Designing a minibinder against ribosomal protein L7/L12

How can a small helical protein cover a site where greasy side chains lie among positively charged arginines and lysines? Nonpolar groups favor burial, whereas charges need water or a polar partner. That is the problem posed by this target, a ribosomal protein L7/L12 C-terminal domain-containing protein from Corynebacterium.

Target sequence: MFFHNAHDRDHLAHLEGRIHRLEATVSRQQQIIAELARRADLPPLEPRDLTPEDTLPDEVRALLDRGREIAAIKRYRELTGAGLRAAKETIDRAQGKG

Starting binder: SMTILEQLIENAEKSVAVLRRQGQREAEQTAQDLLDLARGAPPTDENVAILIELRQEFFASQDNPGLDQLERDIEAIAAEFRREIA

Structure prediction before any mutation:
């Protein structure tokens, strides 16, 4: 990765700083969620249980809210490249099915 | 007479059976997923259209002569569906 001038380097450094702060915030949030789960007597959470895979693209969520599950599966696959099984599992999880 | 959705479900059942007999485990699982999706689908024109498309994509992804007749059957079902919604 090559930069053309000092402005580009400063911009990248700024963005890298923002990413670092966001990562630290996510890490802290995961620690808080884990503590709340312990206090609620829930099973220990795995880091993958806290991934944003339950956060559907806005368009897919809109389809689901209108009861158009099969269209939502198709659109999710178009947007993410996911296979059918992965797409169905993700959408079922978002609807509390599985 | 069978509805288009019923014909899709029958095609999916036959696809699973062919792939099971062949021992094509990964393809069989995909075919089973499509069957389950079709069995749970409300029989709307939108859902039927998408289910037809998914079956066409499935057959296009297979290099499997044992499925050739089922693929031709899907194309006939797709043609019938287009005539019904025209």
């Amino acid at each position: 990765m090559f930069f053309h001038n000092a402005h580009d380097r400063d911009h990248l450094a700024h963005l890298e700083g923002r990413i670092h702060r966001l990562e630290a915030t996510v890490s802290r949030q995961q620690q808080i969620i884990a503590e709340l789960a312990r206090r609620a007597d829930l099973p220990p959470l795995e880091p993958r249980d806290l991934t944003p895979e339950d956060t559907l693209p806005d368009e897919v969520r809109a389809l689901l809210d209108r009861g158009r599950e099969i269209a939502a599966i198709k659109r999710y696959r178009e947007l993410t490249g996911a296979g059918l099984r992965a797409a169905k599992e993700t959408i079922d999880r978002a609807q509390g099915k599985g | 007479s069978m509805t288009i959705l019923e014909q899709l479900i029958e095609n999916a059942e036959k696809s699973v059976a062919v792939l099971r007999r062949q021992g094509q485990r990964e393809a069989e699982q995909t075919a089973q997923d499509l069957l389950d999706l079709a069995r749970g689908a409300p029989p709307t024109d939108e859902n039927v259209a998408i289910l037809i498309e998914l079956r066409q994509e499935f057959f296009a992804s297979q290099d499997n002569p044992g499925l050739d007749q089922l693929e031709r059957d899907i194309e006939a079902i797709a043609a019938e569906f287009r005539r019904e919604i025209a």

All structures and binding effects here are inferred by computation, not observed in experiments. Each trial mutates the binder and is compared with the working design, the best variant up to that point.

1. Binder E46, on helix 3, forms a salt bridge with target R68. What does E46W do? The predicted effect is strongly negative. No reliable binding arrangement emerges, plausibly because a bulky, neutral ring cannot replace the charge pair.

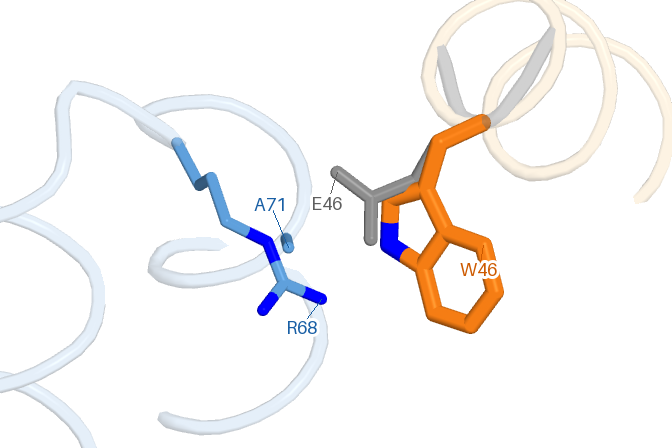
E46W overlaid on the earlier pose, with the old side chain gray, the new one orange, and target R68 and A71 blue. Dashes in these pictures mark polar contacts in a single prediction; the text follows the consensus of the predictions, so the two can differ.

2. On helix 3, binder I50 rests against target I70, A71 and K74. How does I50M compare? It ranks far worse, and the binder cannot be placed with confidence. Methionine is also nonpolar, so the compact, branched shape of isoleucine may be what matters.

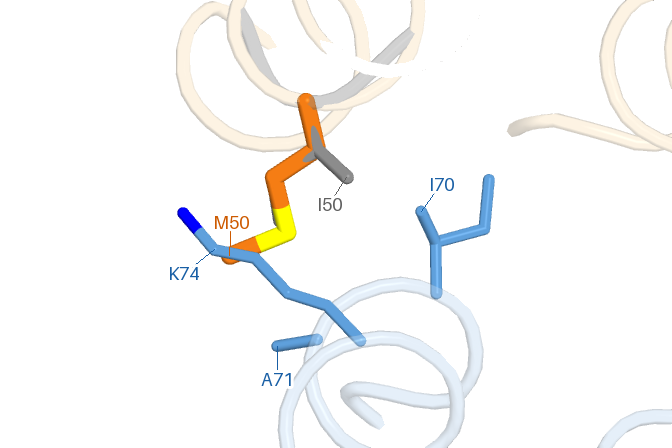
I50M overlaid on the earlier pose, with target I70, A71 and K74.

3. Binder D33, on helix 2, touches target L84 and pairs with the charge of R85. What follows from D33K? It is predicted to impair binding severely. The complex becomes uncertain, and repulsion between the lysine and target R85 is a likely cause.

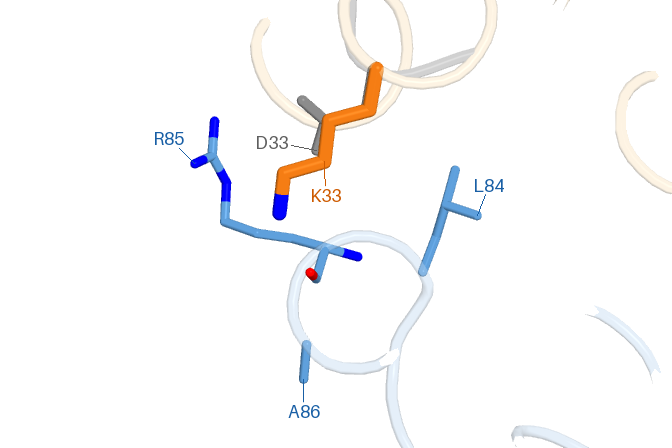
D33K overlaid on the earlier pose, with target L84, R85 and A86.

4. What happens when E57I replaces the helix 3 glutamate that forms a salt bridge with target R77? The variant is far inferior by the score and has no dependable placement. Isoleucine presumably leaves the arginine without a charged partner.

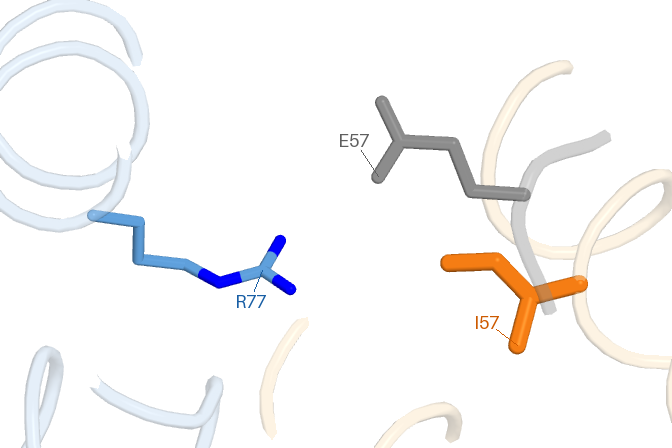
E57I overlaid on the earlier pose, with target R77.

5. Binder L34, on helix 2, leans on target L84. What is the effect of L34A? It is predicted to improve binding and joins the working design. A34 only grazes target L84, and binder D33 no longer packs there, but binder L54 gains that contact. Trimming one side chain may let the target leucine settle against helix 3.

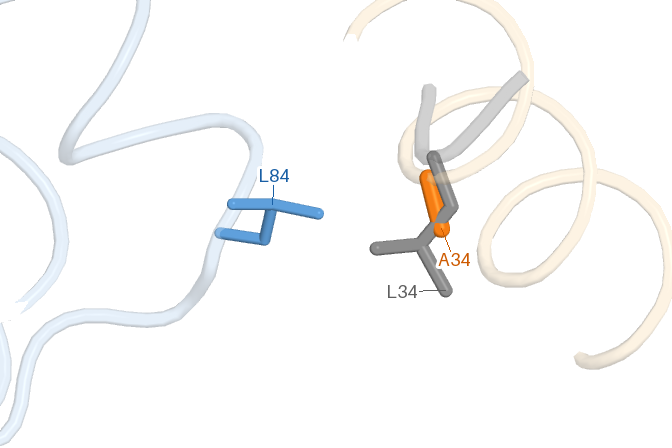
L34A beside target L84.

6. Binder I50 contacts target I70, A71 and K74, while binder E57 pairs with target R77. How does I50M/E57Y fare? It ranks far worse, with no trustworthy model of the complex. I50M was already damaging alone, so the cost of the tyrosine cannot be separated out.

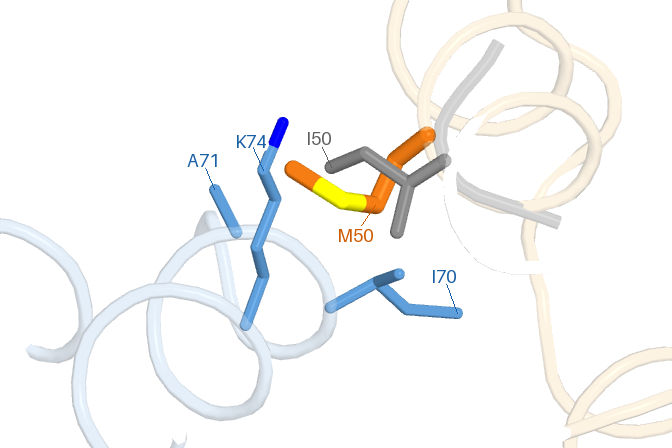
I50M overlaid on the earlier pose, near target I70, A71 and K74.

7. In the working design, L37 on helix 2 meets target I70, I73 and K88, and N47 on helix 3 meets target I70. What comes of L37W/N47S? The predicted effect is large and negative. The binder sits differently, with W37 against target I70 and L84, and S47 just brushing L84. The large ring may force this shift, although neither mutation is tested alone.

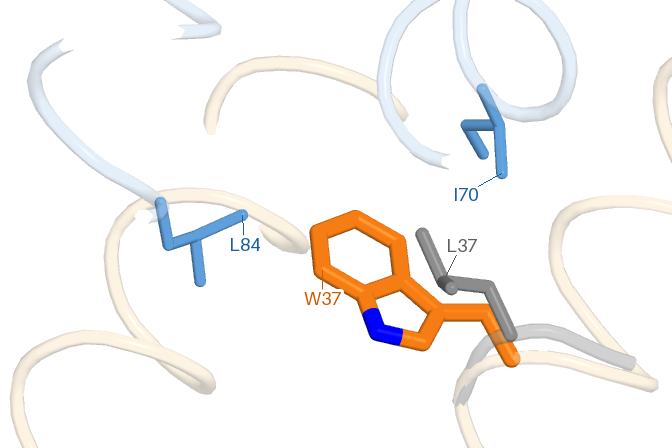
L37W with target I70 and L84, the old binder superimposed on the new pose.

8. What if E57W puts an aromatic ring in place of the binder's salt bridge to target R77? Binding is predicted to suffer greatly, and no clear docking arrangement remains. Tryptophan can stack against arginine, but here it appears to be no substitute for a negative charge.

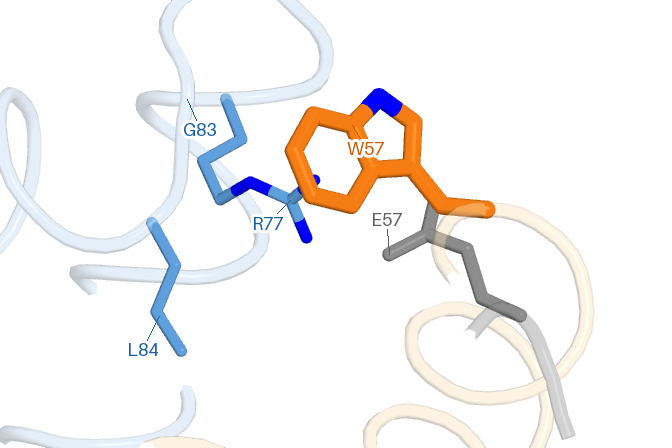
E57W overlaid on the earlier pose, with target R77, G83 and L84.

9. On binder helix 3, L54 touches target L84 and E57 pairs with target R77. What does shortening both through L54V/E57D do? The result is far inferior by the score. V54 scarcely reaches target R77 and L84, and D57 holds no lasting contact, though binder A41 gains one with target I70. Both positions keep their chemical character, which suggests a problem of reach at one or both.

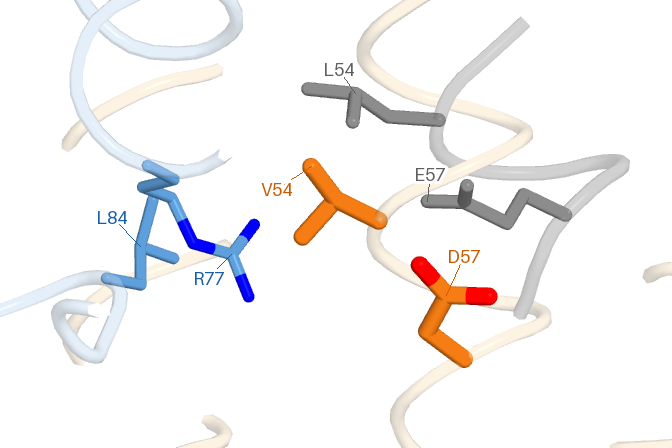
L54V/E57D with target R77 and L84.

10. I50F/E57H places rings where the binder's isoleucine meets target I70, A71 and K74 and its glutamate meets target R77. How does it rank? Far worse, and its position on the target is unresolved. Crowding at position 50 and loss of the charge pair at 57 could each contribute.

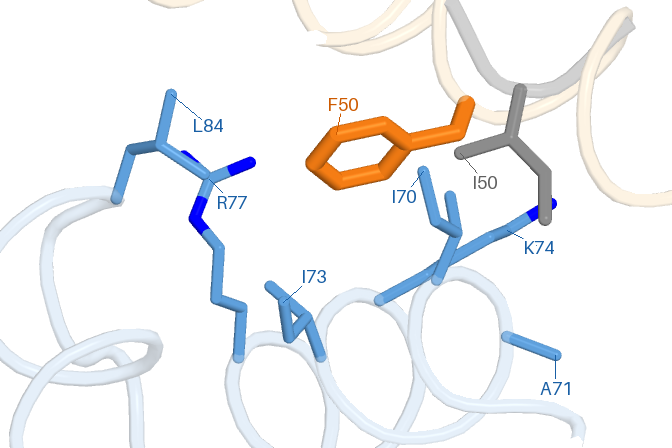
I50F overlaid on the earlier pose, with target I70, A71, I73, K74, R77 and L84.

11. Binder A79, on helix 4, makes no persistent contact with the target. What does A79E change? Predicted binding stays about the same, and the mutation is not kept. E79 also finds no steady partner, so its charge is probably too remote to matter.

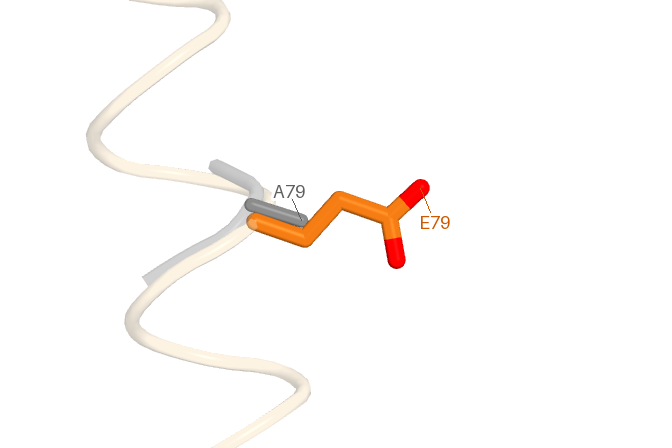
A79E, with no target residue near enough to draw.

12. Binder Q29, on helix 2, lies against target R85. Where does Q29Y stand? It ranks worse than the working design. The tyrosine makes only glancing contact with R85, perhaps because a rigid ring follows the arginine less easily than a flexible glutamine does.

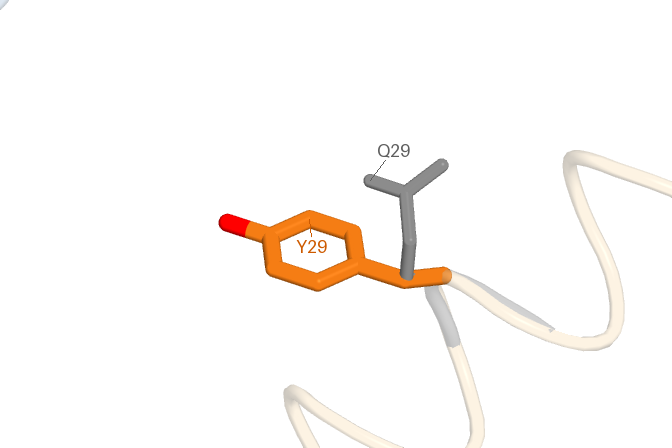
Q29Y, the old binder superimposed on the new pose, with no target residue near enough to draw.

13. With L34A in place, binder I50 still contacts target I70, A71 and K74. How does I50M alone behave in this setting? Its predicted effect is strongly negative, again without a credible bound arrangement. The apparent preference for isoleucine's shape thus holds in both backgrounds.

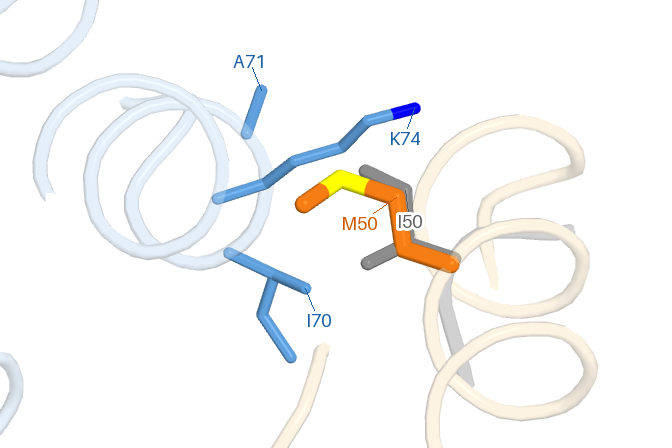
I50M overlaid on the earlier pose, beside target I70, A71 and K74.

14. Binder Q29 touches target R85, whereas binder I74, on helix 4, has no stable target contact. What results from Q29E/I74L? The score is essentially level, and the working design is unchanged. E29 only skims target R85, and binder L74 remains without a partner. An acid near an arginine evidently does not guarantee a salt bridge.

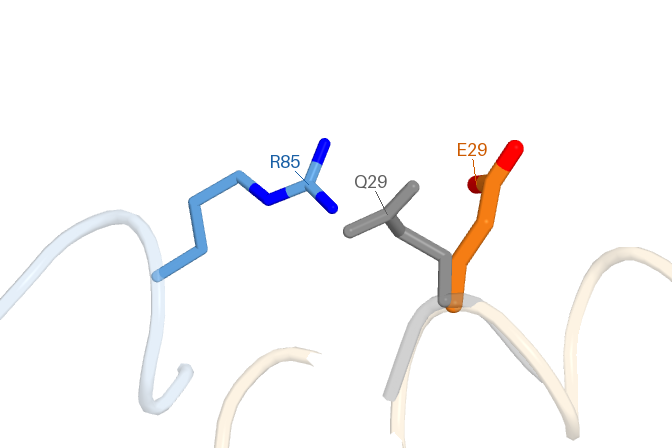
Q29E beside target R85.

15. Binder L37 nestles against target I70, I73 and K88. What is the effect of L37M? It is predicted to impair binding. M37 retains those neighbors and adds target L84, so the contacts do not explain the decline. One possibility is the cost of immobilizing a more flexible side chain.

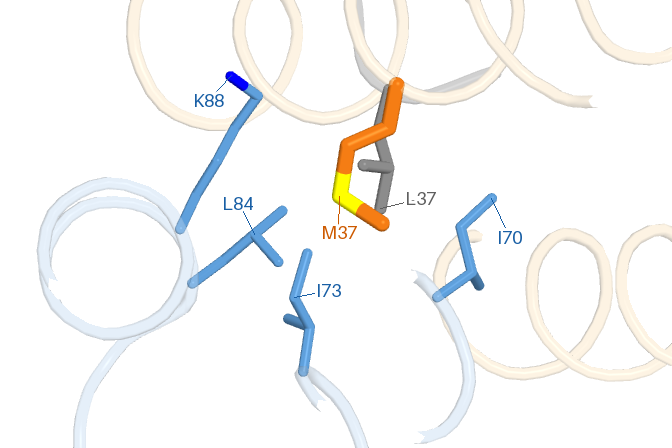
L37M with target I70, I73, L84 and K88.

16. Binder D33 forms a salt bridge with target R85, and binder L54 rests on target L84. What does D33S/L54F do? The predicted effect is positive, and both mutations enter the working design. F54 spans target I73, K74 and L84, while S33 only brushes L84, R85 and K88. Binder Q29 gains a hydrogen bond to target R85, and binder L51 now packs against target I70. Broader nonpolar contact and the hydrogen bond may outweigh the lost salt bridge, but neither mutation can be credited separately.

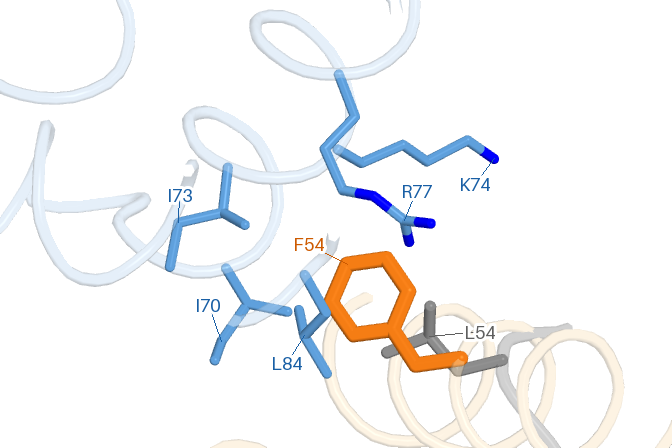
L54F with target I70, I73, K74, R77 and L84.

The best design overall carries D33S/L34A/L54F. It ranks far better than the start, and its interface is predicted with confidence.

Final sequence: SMTILEQLIENAEKSVAVLRRQGQREAEQTAQSALDLARGAPPTDENVAILIEFRQEFFASQDNPGLDQLERDIEAIAAEFRREIA

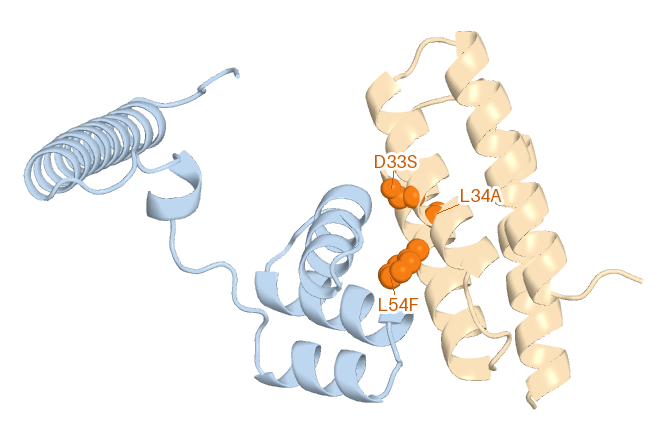
The whole final complex, with the target pale blue, the binder pale orange, and the side chains changed by D33S/L34A/L54F as orange spheres.

The predictions favor a closely fitted nonpolar center bordered by acids. Binder L37, I50, L51 and F54, assisted by N47, cover the patch around target I70, A71, I73 and L84. Leucine is preferred to methionine at 37 and isoleucine to methionine at 50. Phenylalanine at 54 is favored in the company of small residues at 33 and 34.

Around that center, binder E46, E53 and E57 pair with target R68, K74 and R77, and Q29 offers a hydrogen bond to target R85. Glutamate is favored at 46 and 57, since every variant replacing either ranks far worse; E53 is untested. The predictions argue against removing those acids, placing lysine at 33 or tyrosine at 29, and shortening 54 and 57 together. Large rings at 37 and 50 also look unfavorable, though they are tried only alongside other mutations.